Student: The target is a saposin B-type domain-containing protein from Ovalentaria, or one domain of it: FNPVCTLCMLFIKKLEALLPQNMTEDTIIKVMDEVCHLLPKSYKDQCDDFVEKYGAQIVEFLMSSAAPYTICSLLHLCLFEEKPAEGWSHVSYKQIWSFV

The starting binder is a nanobody: DVQLVESGGGLVQAGGSLRLSCAASGFRFGISNMYWGRQAPGKGREWVSGIKAFGRKKAYASSVKGRFTISRDNAKNTLYLQMNNLKPEDTALYYCVKDKRGDTGFGFPDEDDYYWGQGTQVTVSS

Here is the predicted structure of the unmutated complex.
Amino acid sequence: FNPVCTLCMLFIKKLEALLPQNMTEDTIIKVMDEVCHLLPKSYKDQCDDFVEKYGAQIVEFLMSSAAPYTICSLLHLCLFEEKPAEGWSHVSYKQIWSFV
Amino acid sequence: DVQLVESGGGLVQAGGSLRLSCAASGFRFGISNMYWGRQAPGKGREWVSGIKAFGRKKAYASSVKGRFTISRDNAKNTLYLQMNNLKPEDTALYYCVKDKRGDTGFGFPDEDDYYWGQGTQVTVSS
Repeated sequence: FNPVCTLCMLFIKKLEALLPQNMTEDTIIKVMDEVCHLLPKSYKDQCDDFVEKYGAQIVEFLMSSAAPYTICSLLHLCLFEEKPAEGWSHVSYKQIWSFV
Repeated sequence: DVQLVESGGGLVQAGGSLRLSCAASGFRFGISNMYWGRQAPGKGREWVSGIKAFGRKKAYASSVKGRFTISRDNAKNTLYLQMNNLKPEDTALYYCVKDKRGDTGFGFPDEDDYYWGQGTQVTVSS
């Protein structure tokens, strides 16, 4: 994984855990302002920059009912194929999401 | 289409206060960085203040810091500029401004990268 992909997956996983079932635009924006505080302090500056660059797109995807686990692929930050290749371990995006 | 409609300008004596409003439509206001600019007679456009969509970071030109306060109400799709202790040098046409790409820093290095409203006139008499 590259560092931006890892940060994205950590961010979206924390965001999903905080989002209520009543997911309005204002609620998503408010929760996103809190997520960077929940990551390890070593990520704080990178997380602030990440939100400034990708926050609008993340809100748009969530408002369009995109599943949270797909967002980092939709942003082109995590490039995974769901299909296994012969002779190597099979890894799906959902499996990677579970380990992050 | 992006629409930015400013209001609240007028004539005021030095030391007075005004509150500008900008009604925004045609885009998702809550996720957009928003700005105020102004243009004094015979001068170019000047960046006045900005407010980020995320983190609620605000910035001000040095000439207005401590006197002007930018704020936003995402539920009403409205941007505000509270202007206190107005000076004659604050006389200008004030613009509500939105960047086109969403990742532009503060300042207006290329005015074509922004949407500008029609402006509201603020005139400060001595």

Where do they meet?

Tutor: On the target's helices, where hydrophobic Ile29, Met32, Val51 and Val59 lie among acidic residues such as Glu25, Asp33, Asp48 and Glu52. Numbering runs sequentially along each chain, without an antibody scheme. Every structure, and every gain, loss or tie, is a computational estimate rather than a measurement.

Student: In the binder's CDR2, Gly55 hydrogen-bonds through its backbone to target Asp33. Might p.Gly55Trp be expected to bind more poorly?

Tutor: No, it is predicted to bind better, and it becomes the best design so far. Tryptophan keeps that bond, adds one to Asp33's backbone, and packs against target Asp33, Asp48 and Val51. Its broad ring probably covers surface that glycine leaves bare.

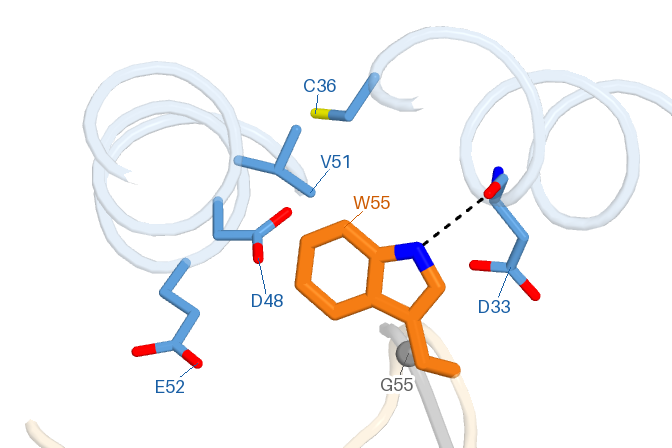
The p.Gly55Trp edit appears beside Asp33, Asp48 and Val51, with the old residue gray, the new orange and the target blue. Each close-up shows one of several predicted models, with close polar atoms joined by dashes; a bond that most other predictions lack is treated as absent in the text.

Student: Does p.Arg28Ala with p.Trp55Arg lose or gain predicted affinity against that design? Arg28, in CDR1, salt-bridges target Glu25 and touches Met63; Trp55 covers Asp33, Asp48 and Val51.

Tutor: It is predicted to lose a great deal, and no reliable pose emerges. Giving up both sets of contacts may be too much.

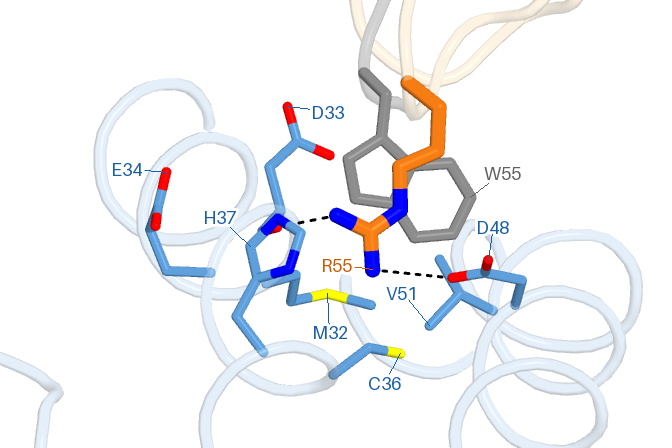
The p.Trp55Arg edit is shown near target Asp33, Asp48 and Val51.

Student: Say what p.Gly30Tyr, p.Ile31Leu and p.Gly102Pro do together. Gly30 grazes target Glu25 and Ile29, Ile31 rests on Ile29, Ala56, Val59 and Glu60, and Gly102, in CDR3, has no lasting contact.

Tutor: They greatly loosen the modelled interaction. The binder's placement becomes uncertain, and no single edit can be blamed.

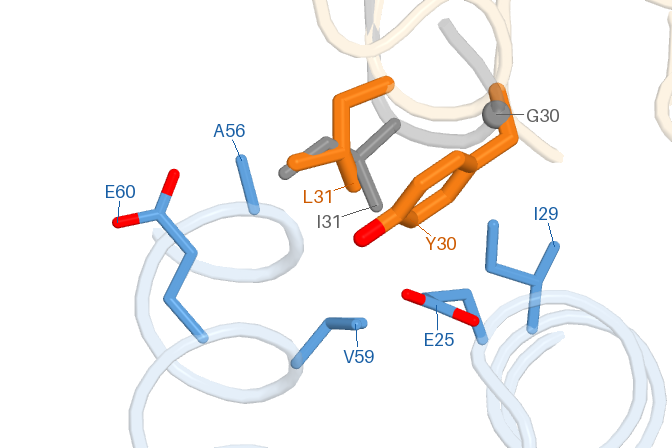
Edits p.Ile31Leu and p.Gly30Tyr appear with target Glu25, Ile29 and Val59.

Student: How's binding affected by p.Gly30Tyr alone, where glycine skims target Glu25 and Ile29?

Tutor: Very negatively, in the prediction, again without a dependable pose. The loop, as it stands, may not accommodate the ring.

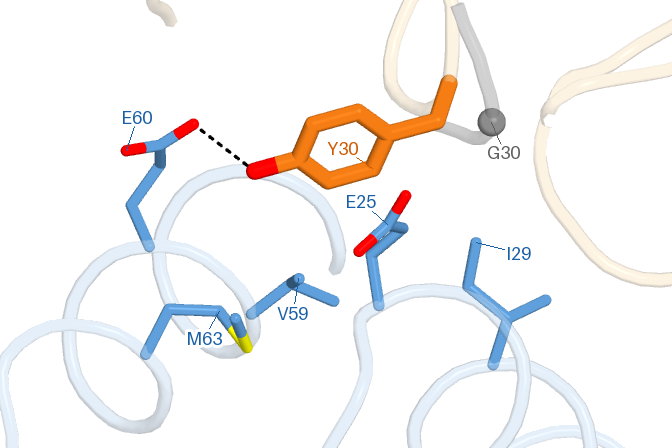
The p.Gly30Tyr edit is drawn near target Glu25, Ile29 and Val59.

Student: Is a mutant with p.Gly30Lys, p.Phe54Leu and p.Trp55Ile predicted to bind less or more avidly? Besides Gly30's light touch and Trp55's hold on target Asp33, that alters Phe54, which lies against Ile29, Met32, Val51, Gly55, Ala56 and Val59.

Tutor: Less avidly, as modelled. Lys30 packs on target Glu25 and Ile29 and salt-bridges Asp26. But Leu54 misses Met32, Ala56 and Val59, while Ile55 touches Asp48, Val51 and Glu52 without bonding to Asp33. Losing the rings plausibly outweighs the new bridge.

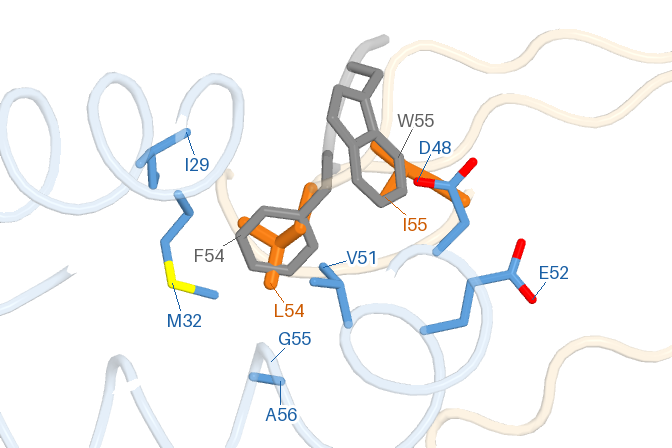
Edits p.Phe54Leu and p.Trp55Ile appear with target Ile29, Met32, Asp48 and Val51.

Student: Could p.Gly30Asn, p.Ile31Val and p.Trp55Ile weaken the interaction? The old residues respectively brush target Ile29, pack on Val59 and bond to Asp33.

Tutor: Yes, a severe weakening is predicted, with no convincing arrangement. Smaller side chains at 31 and 55 may leave gaps.

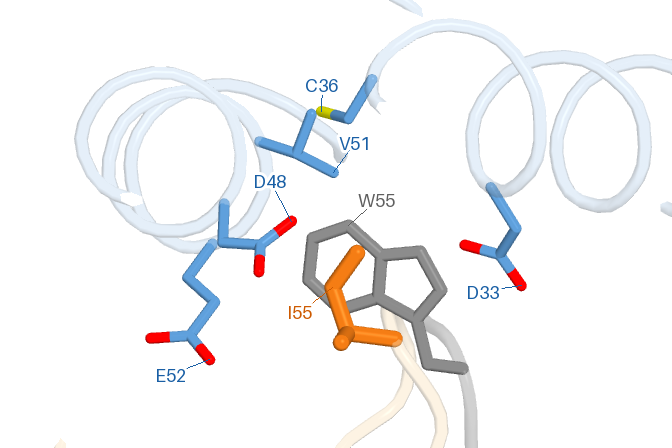
The p.Trp55Ile edit is shown beside target Asp33, Asp48 and Val51.

Student: Trp55 lies against acidic target Asp33 and Asp48. Might p.Trp55Arg alone be expected to bind more poorly?

Tutor: Yes, poorer binding is expected. Arginine keeps the backbone bond to Asp33, salt-bridges Asp48 and hydrogen-bonds to target His37. It loses Val51 and the bond to Asp33's backbone, suggesting that tryptophan's fit matters more than complementary charge.

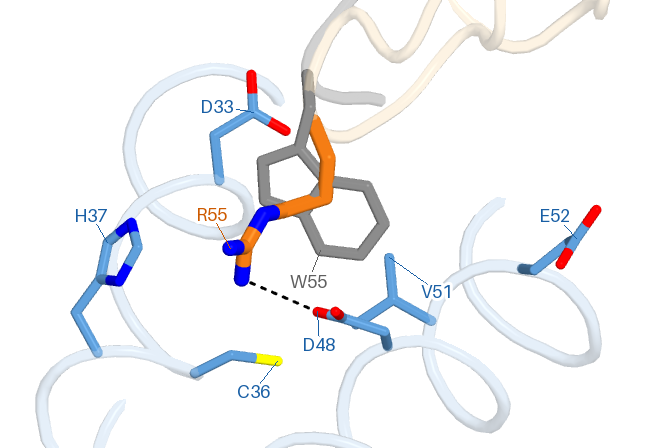
The p.Trp55Arg edit appears with target Asp33, His37 and Asp48.

Student: Is computed affinity lost or gained with p.Arg28Lys, p.Gly30Lys and p.Ala53Thr? Arg28 pairs with target Glu25, while Gly30 and Ala53 just reach Ile29.

Tutor: A large loss is predicted, although position 28 stays positive. Without a trustworthy pose, the cause is unclear.

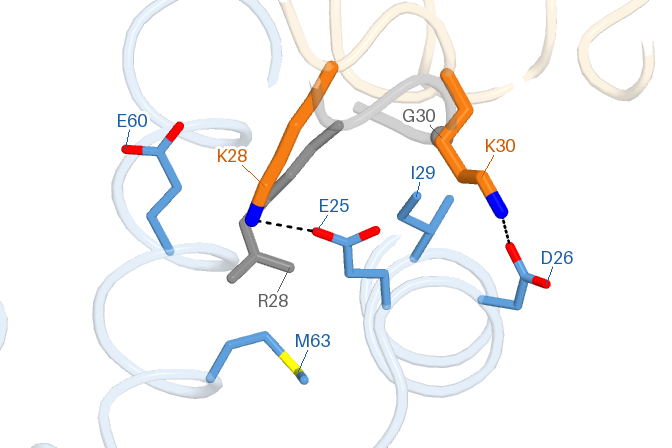
Edits p.Arg28Lys and p.Gly30Lys are drawn near target Glu25, Asp26 and Ile29.

Student: What do p.Gly30Tyr and p.Ile31Leu do as a pair, given Gly30's faint contact with target Ile29 and Ile31's packing around Val59?

Tutor: They are expected to loosen the interaction sharply, and the docking is unresolved. Tyr30 alone does likewise, so this says little about leucine.

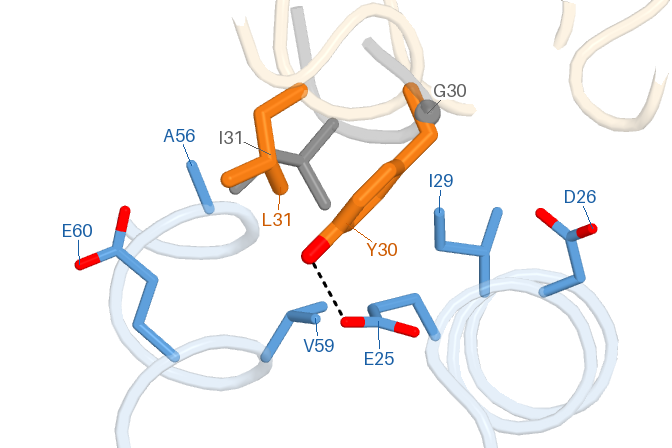
Edits p.Ile31Leu and p.Gly30Tyr are shown with target Glu25, Ile29 and Val59.

Student: Binder Lys57 salt-bridges target Glu52. How's binding affected by p.Lys57Trp?

Tutor: Very negatively, by the estimate, with no settled pose. Tryptophan cannot replace the charge pairing, and its bulk may also interfere.

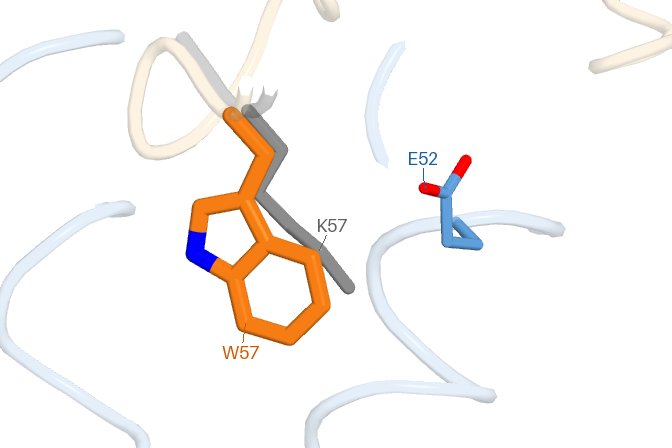
The p.Lys57Trp edit appears beside target Glu52.

Student: Is predicted binding less or more avid with p.Lys52Val and p.Phe54Leu? Binder Lys52 now only grazes target Glu52, and Phe54 spans the hydrophobic patch.

Tutor: Far less avid, as computed, and the binder has no clear position. Either the lost charge or the lost ring could be responsible.

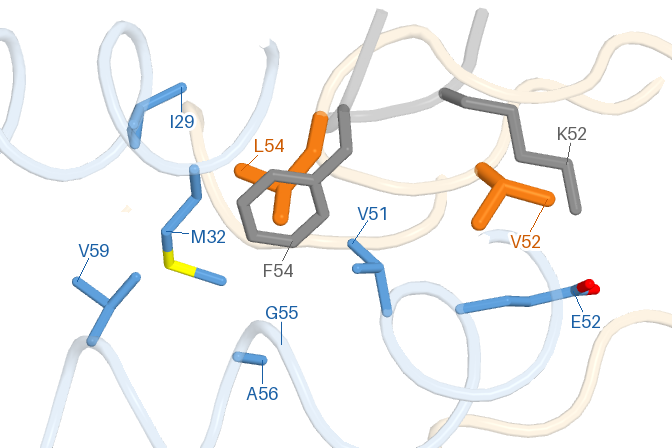
Edits p.Phe54Leu and p.Lys52Val are drawn with target Met32, Val51, Glu52 and Val59.

Student: Could p.Arg28Ser, p.Gly30Leu and p.Ile31Phe weaken things? Arg28 bridges to target Glu25, Gly30 skims it, and Ile31 sits against Ala56 and Val59.

Tutor: Yes, probably by a lot; no credible complex is predicted. Crowding in CDR1 is one possibility.

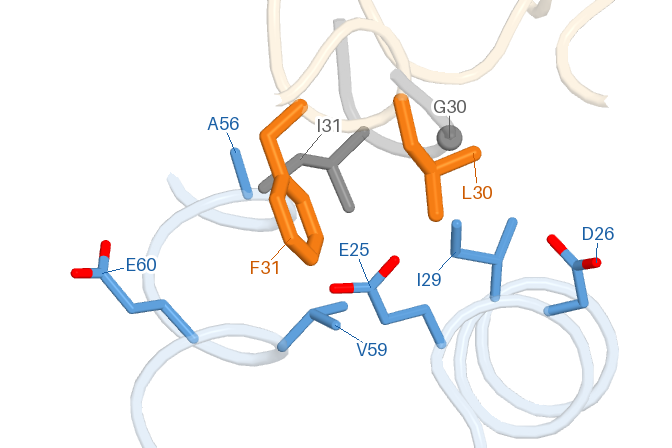
Edits p.Ile31Phe and p.Gly30Leu appear near target Ile29, Ala56 and Val59.

Student: Might a mutant with p.Arg28Ser, p.Trp55Arg and p.Gly102Pro be expected to bind more poorly? Arg28 holds target Glu25, Trp55 covers Asp33 and Val51, and Gly102 makes no steady contact.

Tutor: Yes, poorer binding is expected. Ser28 hardly reaches Glu25, and Pro102 just brushes target Glu52. Arg55 again bridges to Asp48 but loses Val51, which may be explanation enough.

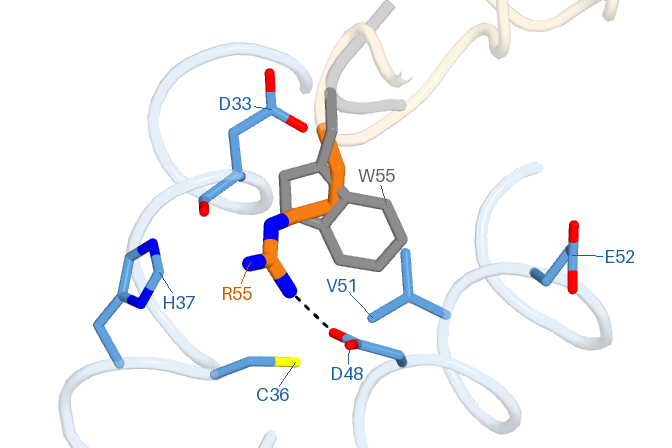
The p.Trp55Arg edit is shown with target Asp33, Asp48 and Val51.

Student: Do p.Arg28Leu, p.Gly30Tyr and p.Phe106Trp lose or gain modelled affinity? Arg28 contacts target Glu25 and Met63, Gly30 grazes Glu25 and Ile29, and Phe106, in CDR3, has no persistent contact.

Tutor: They gain predicted affinity, and all three join Trp55 in the best design so far. Leu28 packs on target Glu60, and Tyr30 on Glu25, Ile29 and Val59. Ile31 lets go of Ile29, and Trp106 makes no steady contact. Since Tyr30 alone fares badly, context matters. Perhaps replacing Arg28 makes room, though Trp106 could act indirectly.

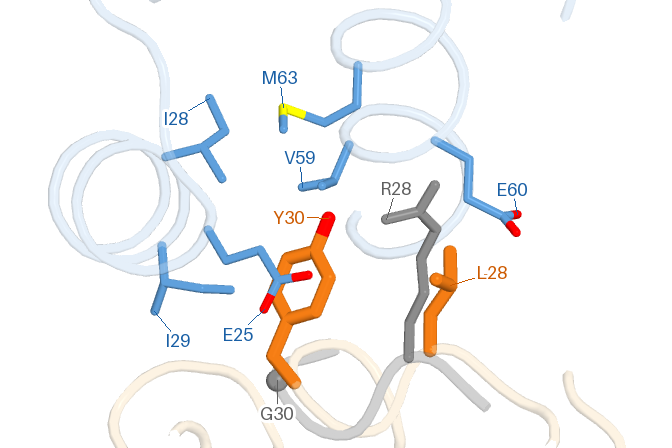
Edits p.Gly30Tyr and p.Arg28Leu appear with target Glu25, Ile29, Val59 and Glu60.

Student: Say what p.Ala53Val and p.Gly102Pro do to that design. Ala53 scarcely meets target Ile29, and Gly102 has no stable partner.

Tutor: They tighten the modelled interaction greatly, and both are carried forward. Val53 packs on Ile29, while Pro102 lightly touches target Glu52 and Lys53. Binder Lys52 regains a salt bridge to Glu52, and binder Thr104 settles against Lys53. Valine may fill a gap and proline may stiffen CDR3, but their contributions aren't separated.

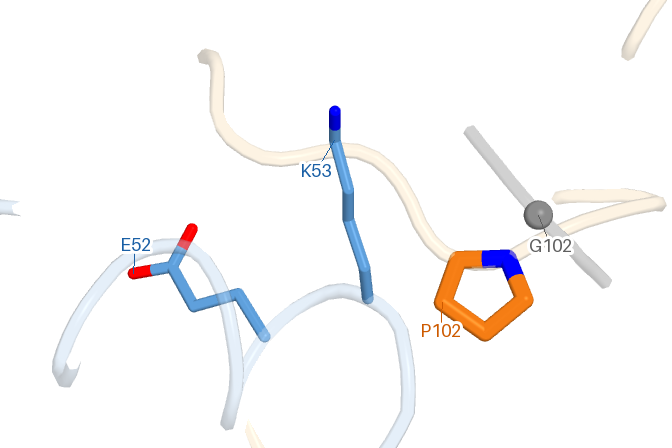
The p.Gly102Pro edit is drawn beside target Glu52 and Lys53.

Student: Ile31 now rests on target Ala56, Val59 and Glu60. How's binding affected by p.Ile31Tyr?

Tutor: Very negatively, the prediction says, and the pose becomes unreliable. The space probably cannot take a large polar ring.

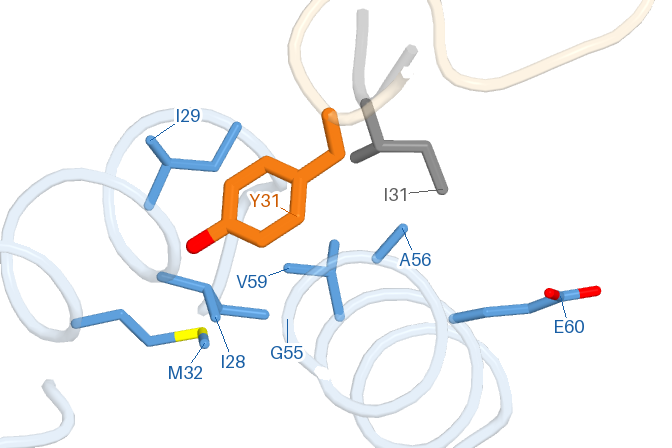
The p.Ile31Tyr edit appears near target Ala56, Val59 and Glu60.

Student: With p.Ile31Leu and p.Asp103Gly, is binding expected to be less or more avid? Ile31 has those same partners, and Asp103 brushes target Glu52.

Tutor: About equally avid, as modelled, so neither edit is kept. Leu31 retains isoleucine's contacts and Gly103 still brushes Glu52, although Val53 loses its packing on target Ile29. A similarly sized aliphatic residue seems acceptable at 31.

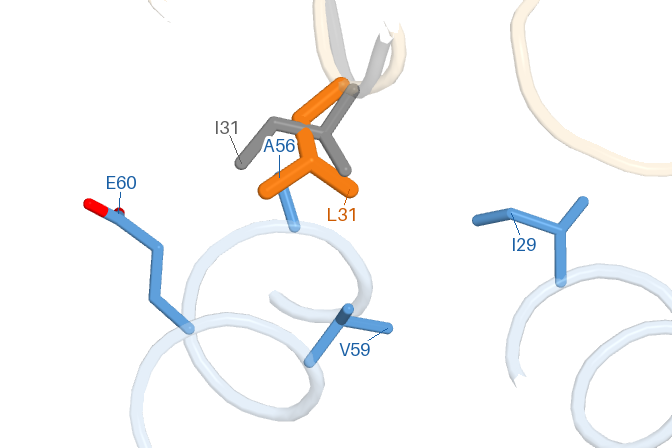
The p.Ile31Leu edit is shown with target Ala56, Val59 and Glu60.

Student: Tyr30 packs against target Glu25, Ile29 and Val59. Could p.Tyr30Ala weaken the interaction?

Tutor: Yes, weaker binding is predicted. Alanine keeps only Glu25. Binder Asn74 gains a hydrogen bond to target Asp26, but the binder loses Lys52's salt bridge and Phe54's contact with Val59. In this setting, the ring apparently helps seat the wider interface.

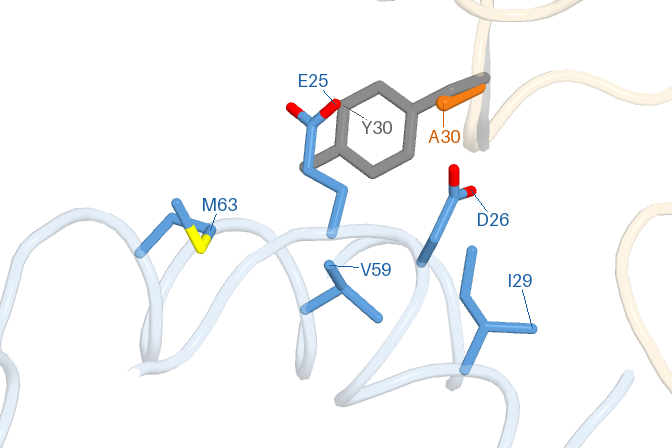
The p.Tyr30Ala edit appears beside target Glu25, Ile29 and Val59.

Student: Which design comes out best overall?

Tutor: The one with p.Arg28Leu, p.Gly30Tyr, p.Ala53Val, p.Gly55Trp, p.Gly102Pro and p.Phe106Trp. It has a confidently modelled interface and is predicted to bind far better than the start: DVQLVESGGGLVQAGGSLRLSCAASGFLFYISNMYWGRQAPGKGREWVSGIKVFWRKKAYASSVKGRFTISRDNAKNTLYLQMNNLKPEDTALYYCVKDKRPDTGWGFPDEDDYYWGQGTQVTVSS

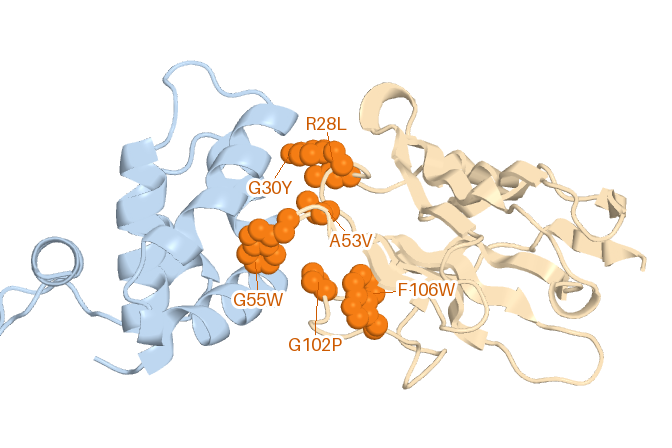
The final complex is shown with the target pale blue, the binder pale orange and the side chains that differ from the start as orange spheres.

Student: So what does this target want from a binder?

Tutor: The predictions favor hydrophobic packing flanked by charge pairs. Binder Phe54 spans the patch around target Ile29, Met32 and Val59, and Trp55 adds packing and hydrogen bonds at Asp33. Position 31 suits isoleucine or leucine, and Lys52 and Lys57 supply positive charge opposite target Glu52. Tyr30 is favored in the design that also carries Leu28 and Trp106, and Val53 and Pro102 are favored as a pair.

They argue against an aromatic ring at 31, tryptophan at 57, and Tyr30 without its accompanying edits. Mutants lacking the rings at 54 or 55 also fare worse, even when position 55 gains a salt bridge to the acidic surface.